The target is a DUF4334 domain-containing protein.

Target sequence: MPWTVAQLLEMSSDDLDNLFRSSEPGEIPNGEADGTAIVAPGTKWSPEIAEFINHFAWQGKTFDAATGTLKNRILPFGISAILARVYNGESWFDQKPCIVLDYSETSLVAHWVRDEIRLIGPGLYLGLVYWDKDRLIHFAVQFPAK

Starting minibinder sequence: MTLKEIIETLDNTAKIMKLALKEVKDPKYKKIIRQAAREHNKQAKKTLDSPNKDLDKLLQIIEEVAMVIQDVVLASN

A model of the two together, with the target as the first chain:
């Protein structure tokens, strides 16, 4: 059975790492996708931080495979800014091929961010987040069926 | 959003980063928040000081900080 975001949210960090290791890069994606941060159950922070994240954090992204770009689509702002360059590269995690989301040249405040994604099912990618050389979270990128 | 509303949002973003610094205990993640805070302040000032106050850049700064705060806070547990 294909993986779902709901199943990923229940997996440990080690299990997500194993899934990432066993996956191929797939094609550089194109189109609008939903992003989901994968977090340990029971994570809590103050209501002020939660409200800020919920209001401003990335929810929808547009990949343009022809130009190798990732853009943010946040309503009601209606703006399109290039957040990252998207290309095939070598994973820092296991030195095998992955798709890199590279924020270093395009970001204003998040220059140290590098994401790596691999295809784990139809229209579904699993991602790793680096800040500089430090691992942060896993995430999922899901494209609609078509 | 008006420029006034964006400036108010930038001020609130700075407050959120200060609150995150109090709540996050791991020095590694605190360092990341401090790096993001310095860049936020630098880029916001640079953009506001320019003759053409690029509102899209100011909004991009806010969105990028929100992404960093989400990733760091969630990673820190």
């Amino acid at each position: 059975m294909p993986w779902t975001v709901a199943q990923l949210l229940e997996m440990s960090s080690d299990d997500l790492d194993n899934l990432f290791r066993s996956s191929e890069p797939g094609e550089i994606p194109n189109g609008e996708a939903d992003g989901t941060a994968i977090v340990a159950p029971g994570t809590k922070w103050s209501p002020e931080i939660a409200e800020f994240i919920n209001h401003f954090a990335w929810q929808g992204k547009t990949f343009d495979a022809a130009t190798g770009t990732l853009k943010n689509r946040i309503l009601p702002f209606g703006i399109s800014a290039i957040l990252a360059r998207v290309y095939n590269g070598e994973s820092w995690f296991d030195q095998k091929p992955c798709i890199v989301l590279d924020y270093s040249e395009t970001s204003l405040v998040a220059h140290w961010v590098r994401d790596e994604i691999r295809l784990i099912g139809p229209g579904l990618y699993l991602g790793l987040v680096y800040w500089d050389k430090d691992r942060l979270i896993h995430f999922a990128v899901q494209f609609p069926a078509k | 959003m008006t420029l006034k509303e964006i400036i108010e949002t930038l001020d609130n973003t700075a407050k959120i980063m200060k609150l995150a610094l109090k709540e996050v205990k791991d020095p590694k993640y605190k360092k990341i928040i401090r790096q993001a805070a310095r860049e936020h302040n630098k880029q916001a000032k640079k953009t506001l000081d320019s003759p053409n106050k690029d509102l899209d850049k100011l909004l991009q700064i806010i969105e990028e900080v929100a992404m960093v705060i989400q990733d760091v806070v969630l990673a820190s547990n």

Every structure and binding outcome here is computed rather than measured.

Is the binder's I16Q, H40V variant a gain or a loss for binding?

Prediction: Seemingly neither. Binder Gln16 keeps isoleucine's contacts with target Glu48 and Phe52 but loses Ile49, while binder Val40 sits more firmly against target Val109 than histidine does. The changes may offset each other. The starting design remains the reference, the best so far, on which each trial builds.

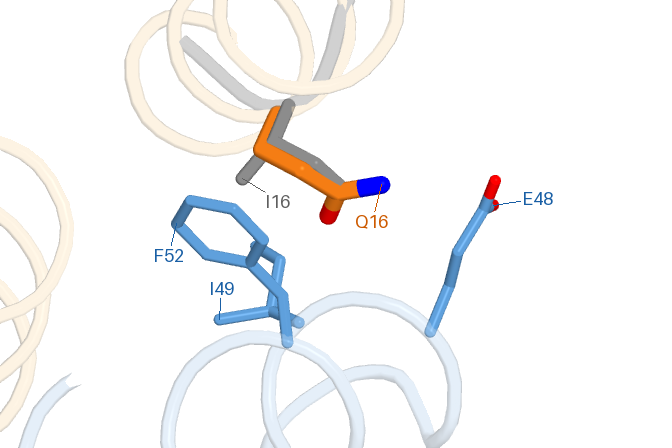
I16Q, with the old side chain gray, the new one orange, and target Glu48, Ile49 and Phe52 blue. Only one of the repeated predictions is pictured each time, with dashes for its possible hydrogen bonds; the text goes by what most predictions agree on, which may be fewer bonds.

Do E23N and E63L affect how the binder binds the target?

Prediction: They don't appear to. The shorter binder Asn23 loses glutamate's hydrogen bonds to target Ser46. Binder Leu63 gives up a hydrogen bond to target Asn72 but meets Phe56, so nonpolar contact may compensate. Neither mutation is kept.

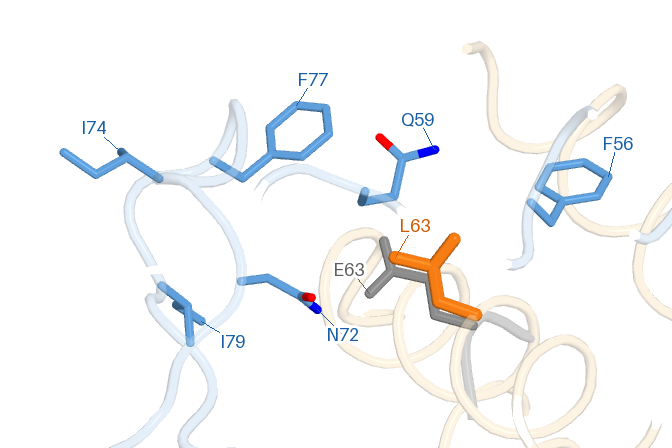
E63L near target Phe56, Asn72 and Ile74.

What's the binding verdict on I61L with V73I?

Prediction: Unfavorable, with weaker binding. Binder Ile73 adds target Ile49 and Ile53 to valine's contact with Trp45, but binder Leu61 loses target Leu108. The binder's first helix also loses contacts with target Phe52 and Phe56, which may outweigh the additions. The reference stands.

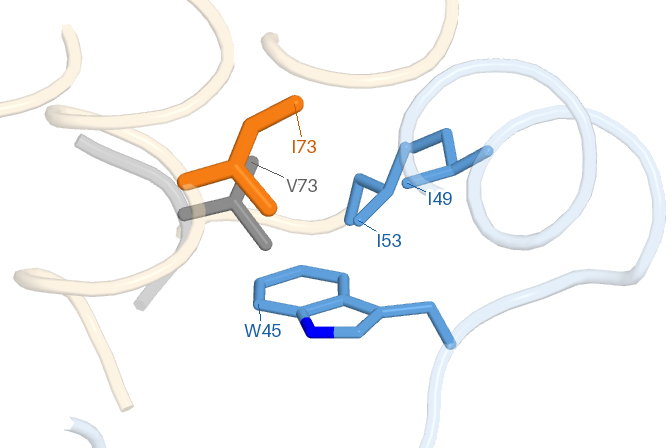
V73I beside target Trp45, Ile49 and Ile53.

Would you call V24L with V65S a gain or a loss?

Prediction: Seemingly a gain. In a binder loop, Leu24 reaches target Trp45, where the shorter valine makes no steady contact. Binder position 65 only grazes target Val109, before and after. Covering the aromatic ring is a plausible benefit, though neither mutation is tested alone. Both enter the reference.

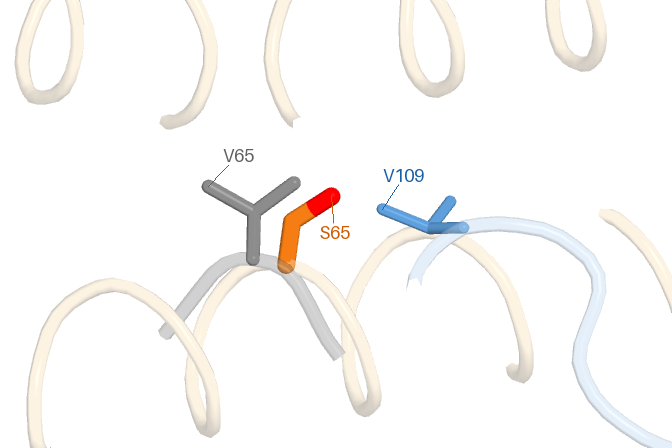
V65S next to target Val109.

Do E39K and E64R change binding?

Prediction: They seem to, and binding weakens greatly. In the reference, binder Glu39 hydrogen-bonds to target His111, and binder Glu64 to target Ser107 and the backbone of Leu108 and Val109. The variant cannot be placed reliably on the target, so its contacts are unknown. Lysine and arginine cannot replace glutamate as hydrogen-bond acceptors, which may explain the drop. Both are discarded.

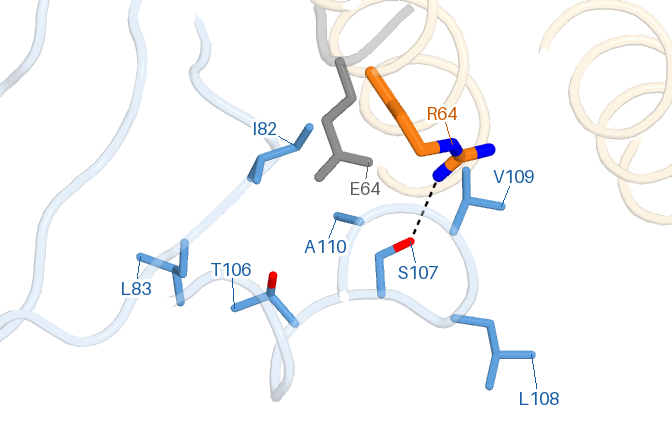
E64R with target Ser107, Leu108, Val109 and Ala110.

What's the verdict on I61T with E63D?

Prediction: Indifferent, with no real change in binding. Binder Thr61 keeps target Val109 but loses Leu108. Binder Asp63 sheds glutamate's packing, yet retains the hydrogen bond to target Asn72 and adds one to Gln59, perhaps an even trade. The reference is unchanged.

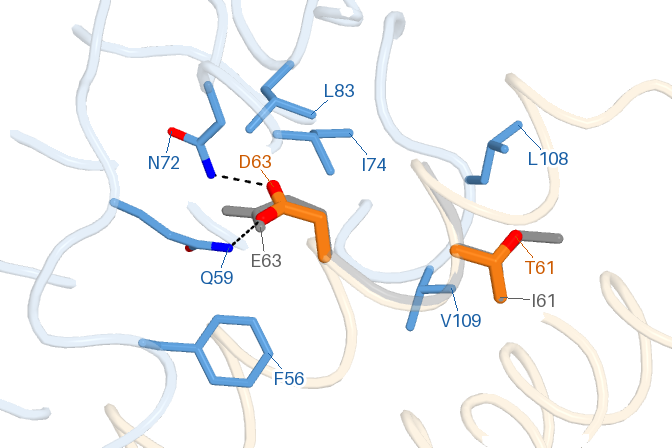
E63D and I61T among target Gln59, Asn72, Leu108 and Val109.

Does binding gain or lose from L19K and S65T?

Prediction: Seemingly a wash. Binder Lys19 preserves leucine's contacts with target Glu48 and Ile49 and adds Ser46, its long carbon chain probably standing in for leucine. Binder Thr65, like serine, only brushes target Val109. Neither is carried forward.

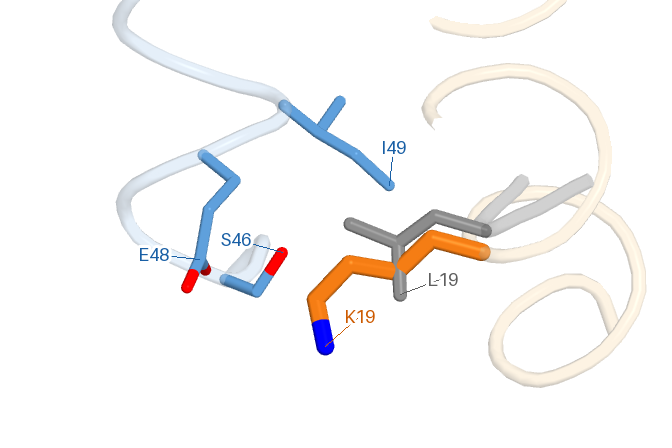
L19K alongside target Ser46, Glu48 and Ile49.

Do D56I and M67F make a difference to binding?

Prediction: They don't appear to. Binder Phe67 keeps methionine's contact with target Tyr103 and exchanges Val113 for Trp58, Ile74 and Ile82. Binder position 56 loses its faint touch on target Ile79. Nearby, binder Glu63 changes partners, so the ring may rearrange this patch without improving it. The reference holds.

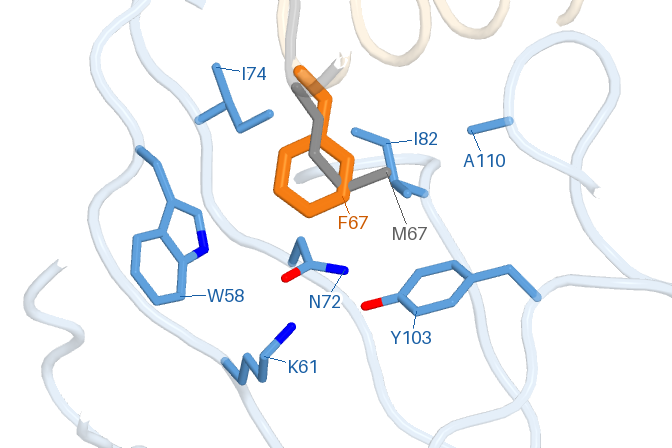
M67F among target Trp58, Ile74, Ile82 and Tyr103.

What's the binding verdict on Q43W with S76E?

Prediction: Favorable, with stronger binding. Near the end of the binder's third helix, Ser76 scarcely reaches target Trp45. Glutamate rests against that ring and forms a salt bridge and a backbone hydrogen bond with target Lys44. Binder Trp43 meets target Leu108 as glutamine does, but offers more nonpolar surface. Either could help, and both join the reference.

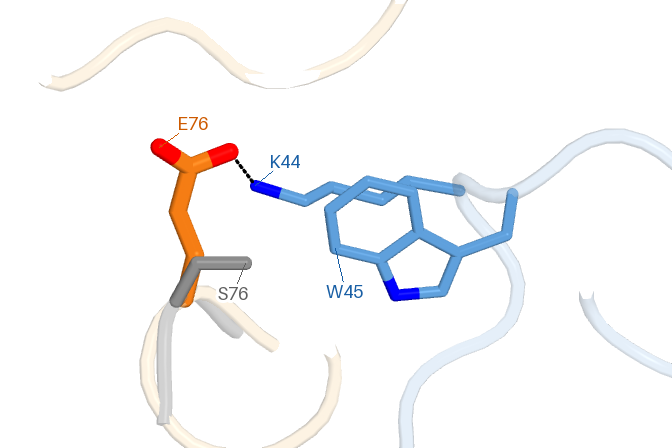
S76E beside target Lys44 and Trp45.

Is the D71L, L74Y variant a gain or a loss?

Prediction: Seemingly a large loss. In the reference, binder Asp71 skims target Val129, Leu136 and Ile137, and binder Leu74 lies against target Val39. The variant yields no trustworthy bound arrangement, so contacts cannot show which mutation is responsible. The pair is dropped.

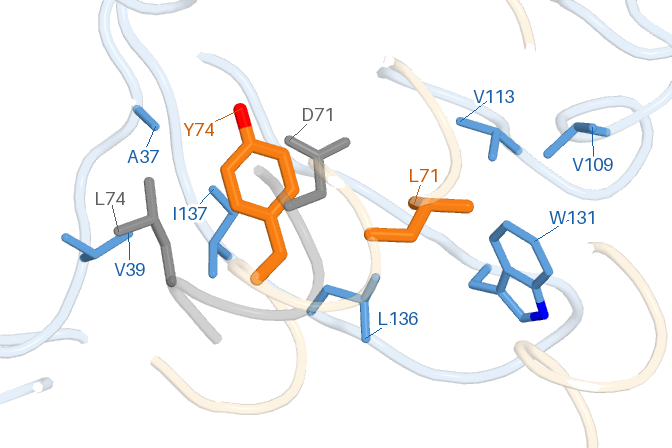
L74Y and D71L with target Val39, Leu136 and Ile137.

Do A66H and V72S affect binding?

Prediction: They seem to, and binding weakens. Binder His66 touches target Phe52 and Phe56 just as alanine does, while binder Ser72 loses valine's light contact with target Leu136. Both mutations put polar groups near nonpolar surface, a possible cost. The reference stays.

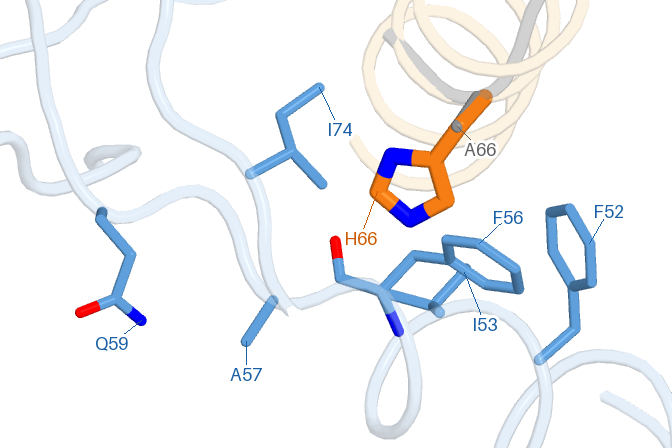
A66H near target Phe52 and Phe56.

What's the verdict on L59E with E76D?

Prediction: Indifferent, with binding about the same. Binder position 59 switches from target Leu75 to Phe77. The shorter binder Asp76 stays on target Trp45 but loses both links to Lys44, suggesting that the salt bridge is dispensable. Neither mutation is adopted.

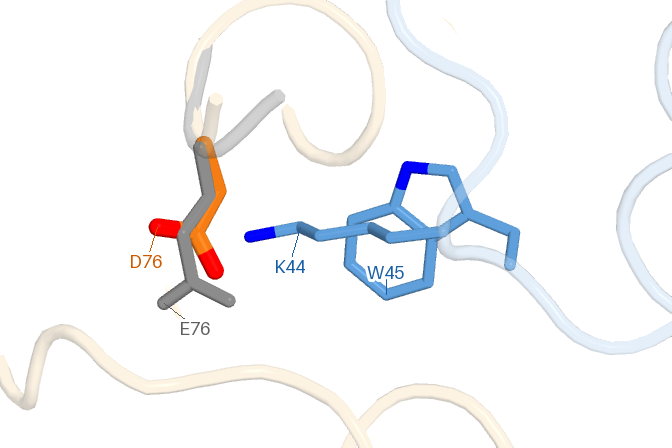
E76D next to target Lys44 and Trp45.

Would you expect a gain or a loss from K31R with D71L?

Prediction: Seemingly a gain. Binder Leu71 settles against target Val129, Leu136 and Ile137, a hydrophobic patch that the charged aspartate hardly reaches. Binder position 31 has no steady target contact with either side chain, so leucine is the likelier contributor, though it is not isolated. This also casts suspicion on L74Y, alone or combined with D71L, in the earlier large loss. K31R and D71L enter the reference.

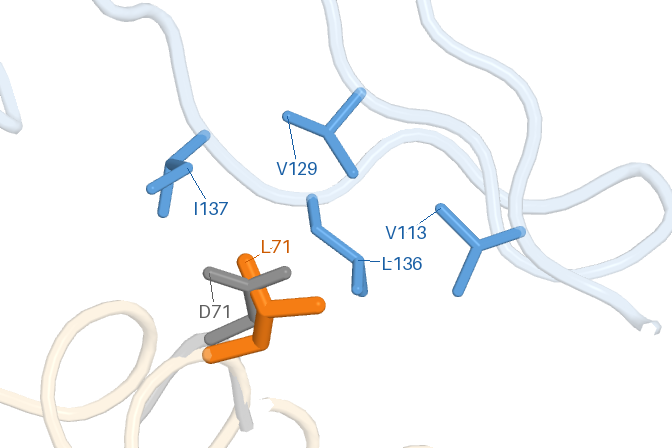
D71L among target Val129, Leu136 and Ile137.

Do V68L and E76D alter binding?

Prediction: Apparently so, and binding weakens. Binder Leu68 adds target Val109 to valine's contacts with Ala110 and Trp131, but neighboring binder Met67 loses target Tyr103. Binder Asp76 still touches target Trp45. Since E76D is tolerated alongside L59E, crowding by the larger leucine is a reasonable guess. The reference is retained.

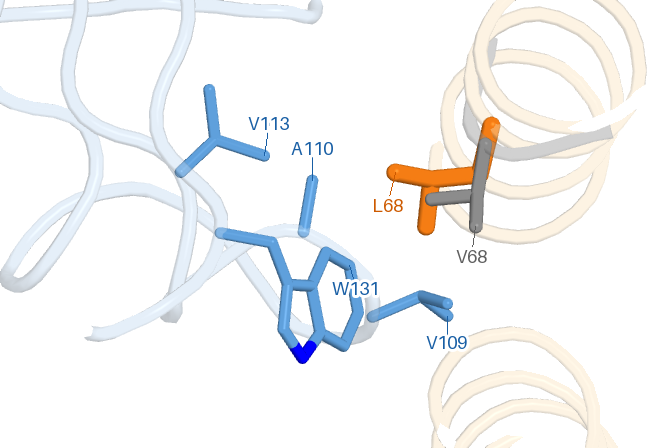
V68L beside target Val109, Ala110 and Trp131.

What's the binding verdict on E39H with S65E?

Prediction: Unfavorable, with weaker binding. Binder His39 keeps target Trp112 but loses Val109, while binder Glu65 brings a charge against that same nonpolar valine. Binder Glu64 also loses its hydrogen bond to the backbone of target Ala110. Any of these could contribute, and neither mutation is kept.

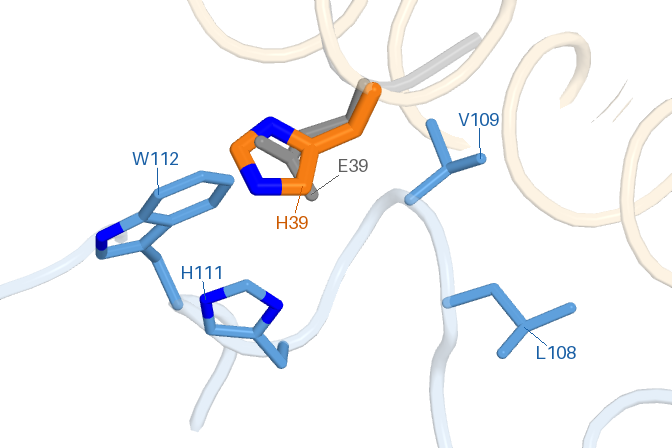
E39H near target Val109, His111 and Trp112.

Is A36G with A75V a gain or a loss for binding?

Prediction: Seemingly a loss. Binder Val75 meets target Ile137 more fully than alanine does, but binder Gly36 loses a light touch on target Trp131, and binder Gln35 stops packing against that ring. Glycine may loosen the binder's second helix, and valine also suits helices less well than alanine. The reference stands.

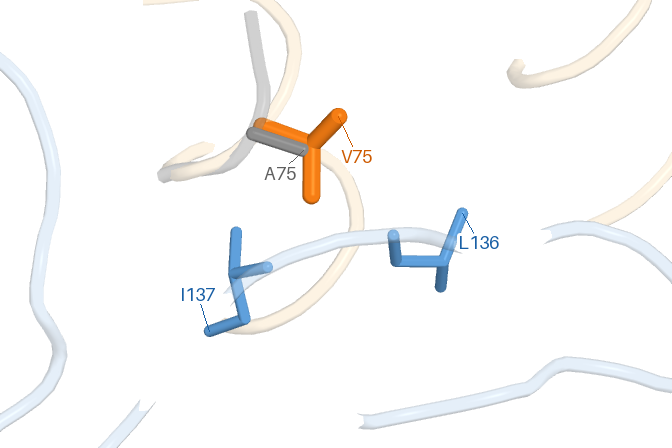
A75V alongside target Leu136 and Ile137.

Do A20L and K57L affect how the binder binds?

Prediction: They don't appear to. Binder Leu20 lies against target Trp45 and Ile49, where alanine only grazes the latter, and binder Leu57 keeps lysine's contact with target Leu108. Losses elsewhere, including binder Glu64's hydrogen bond to target Ala110, may cancel the added packing. Neither is carried forward.

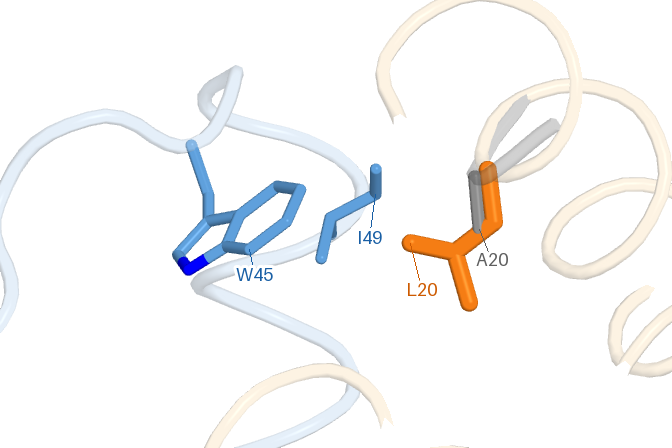
A20L beside target Trp45 and Ile49.

The best design overall carries V24L, K31R, Q43W, V65S, D71L and S76E. It is predicted to bind far better than the start, with a confidently modelled interface.

Final sequence: MTLKEIIETLDNTAKIMKLALKELKDPKYKRIIRQAAREHNKWAKKTLDSPNKDLDKLLQIIEESAMVIQLVVLAEN

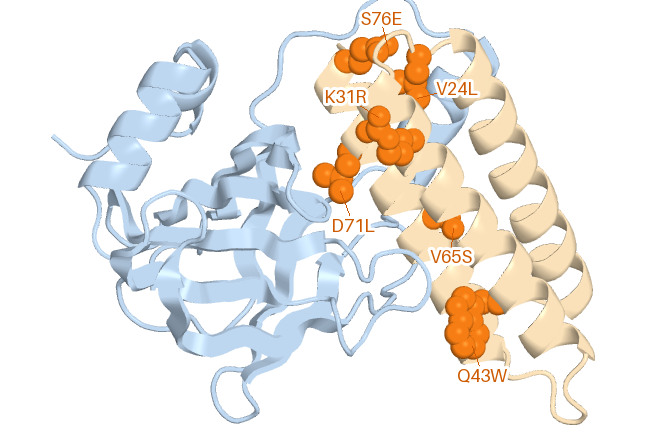
The whole final complex, with the target pale blue, the binder pale orange and side chains that differ from the start as orange spheres.

What does this target want from a binder? The predictions favor nonpolar side chains on its hydrophobic patches: binder Leu24 on target Trp45, binder Trp43 on target Leu108, and binder Leu71 on target Val129, Leu136 and Ile137. Each arrives with a second mutation, so individual credit remains an inference.

They also favor keeping hydrogen-bond acceptors facing the target loop from Ser107 to Ala110, a role filled by binder Glu64, with binder Glu39 close by. Along the binder's third helix, which carries much of the interface, the preferred side chains include compact ones: serine or threonine at 65, alanine at 66, and valine at 68 and 73. Binder positions 19, 63 and 67 appear more forgiving.

The predictions argue most strongly against reversing the charges at binder positions 39 and 64 together, and against pairing binder Tyr74 with Leu71. Variants with glycine at binder position 36, glutamate at 65, or larger side chains at 66, 68, 73 or 75 also rank lower, even where they add contacts.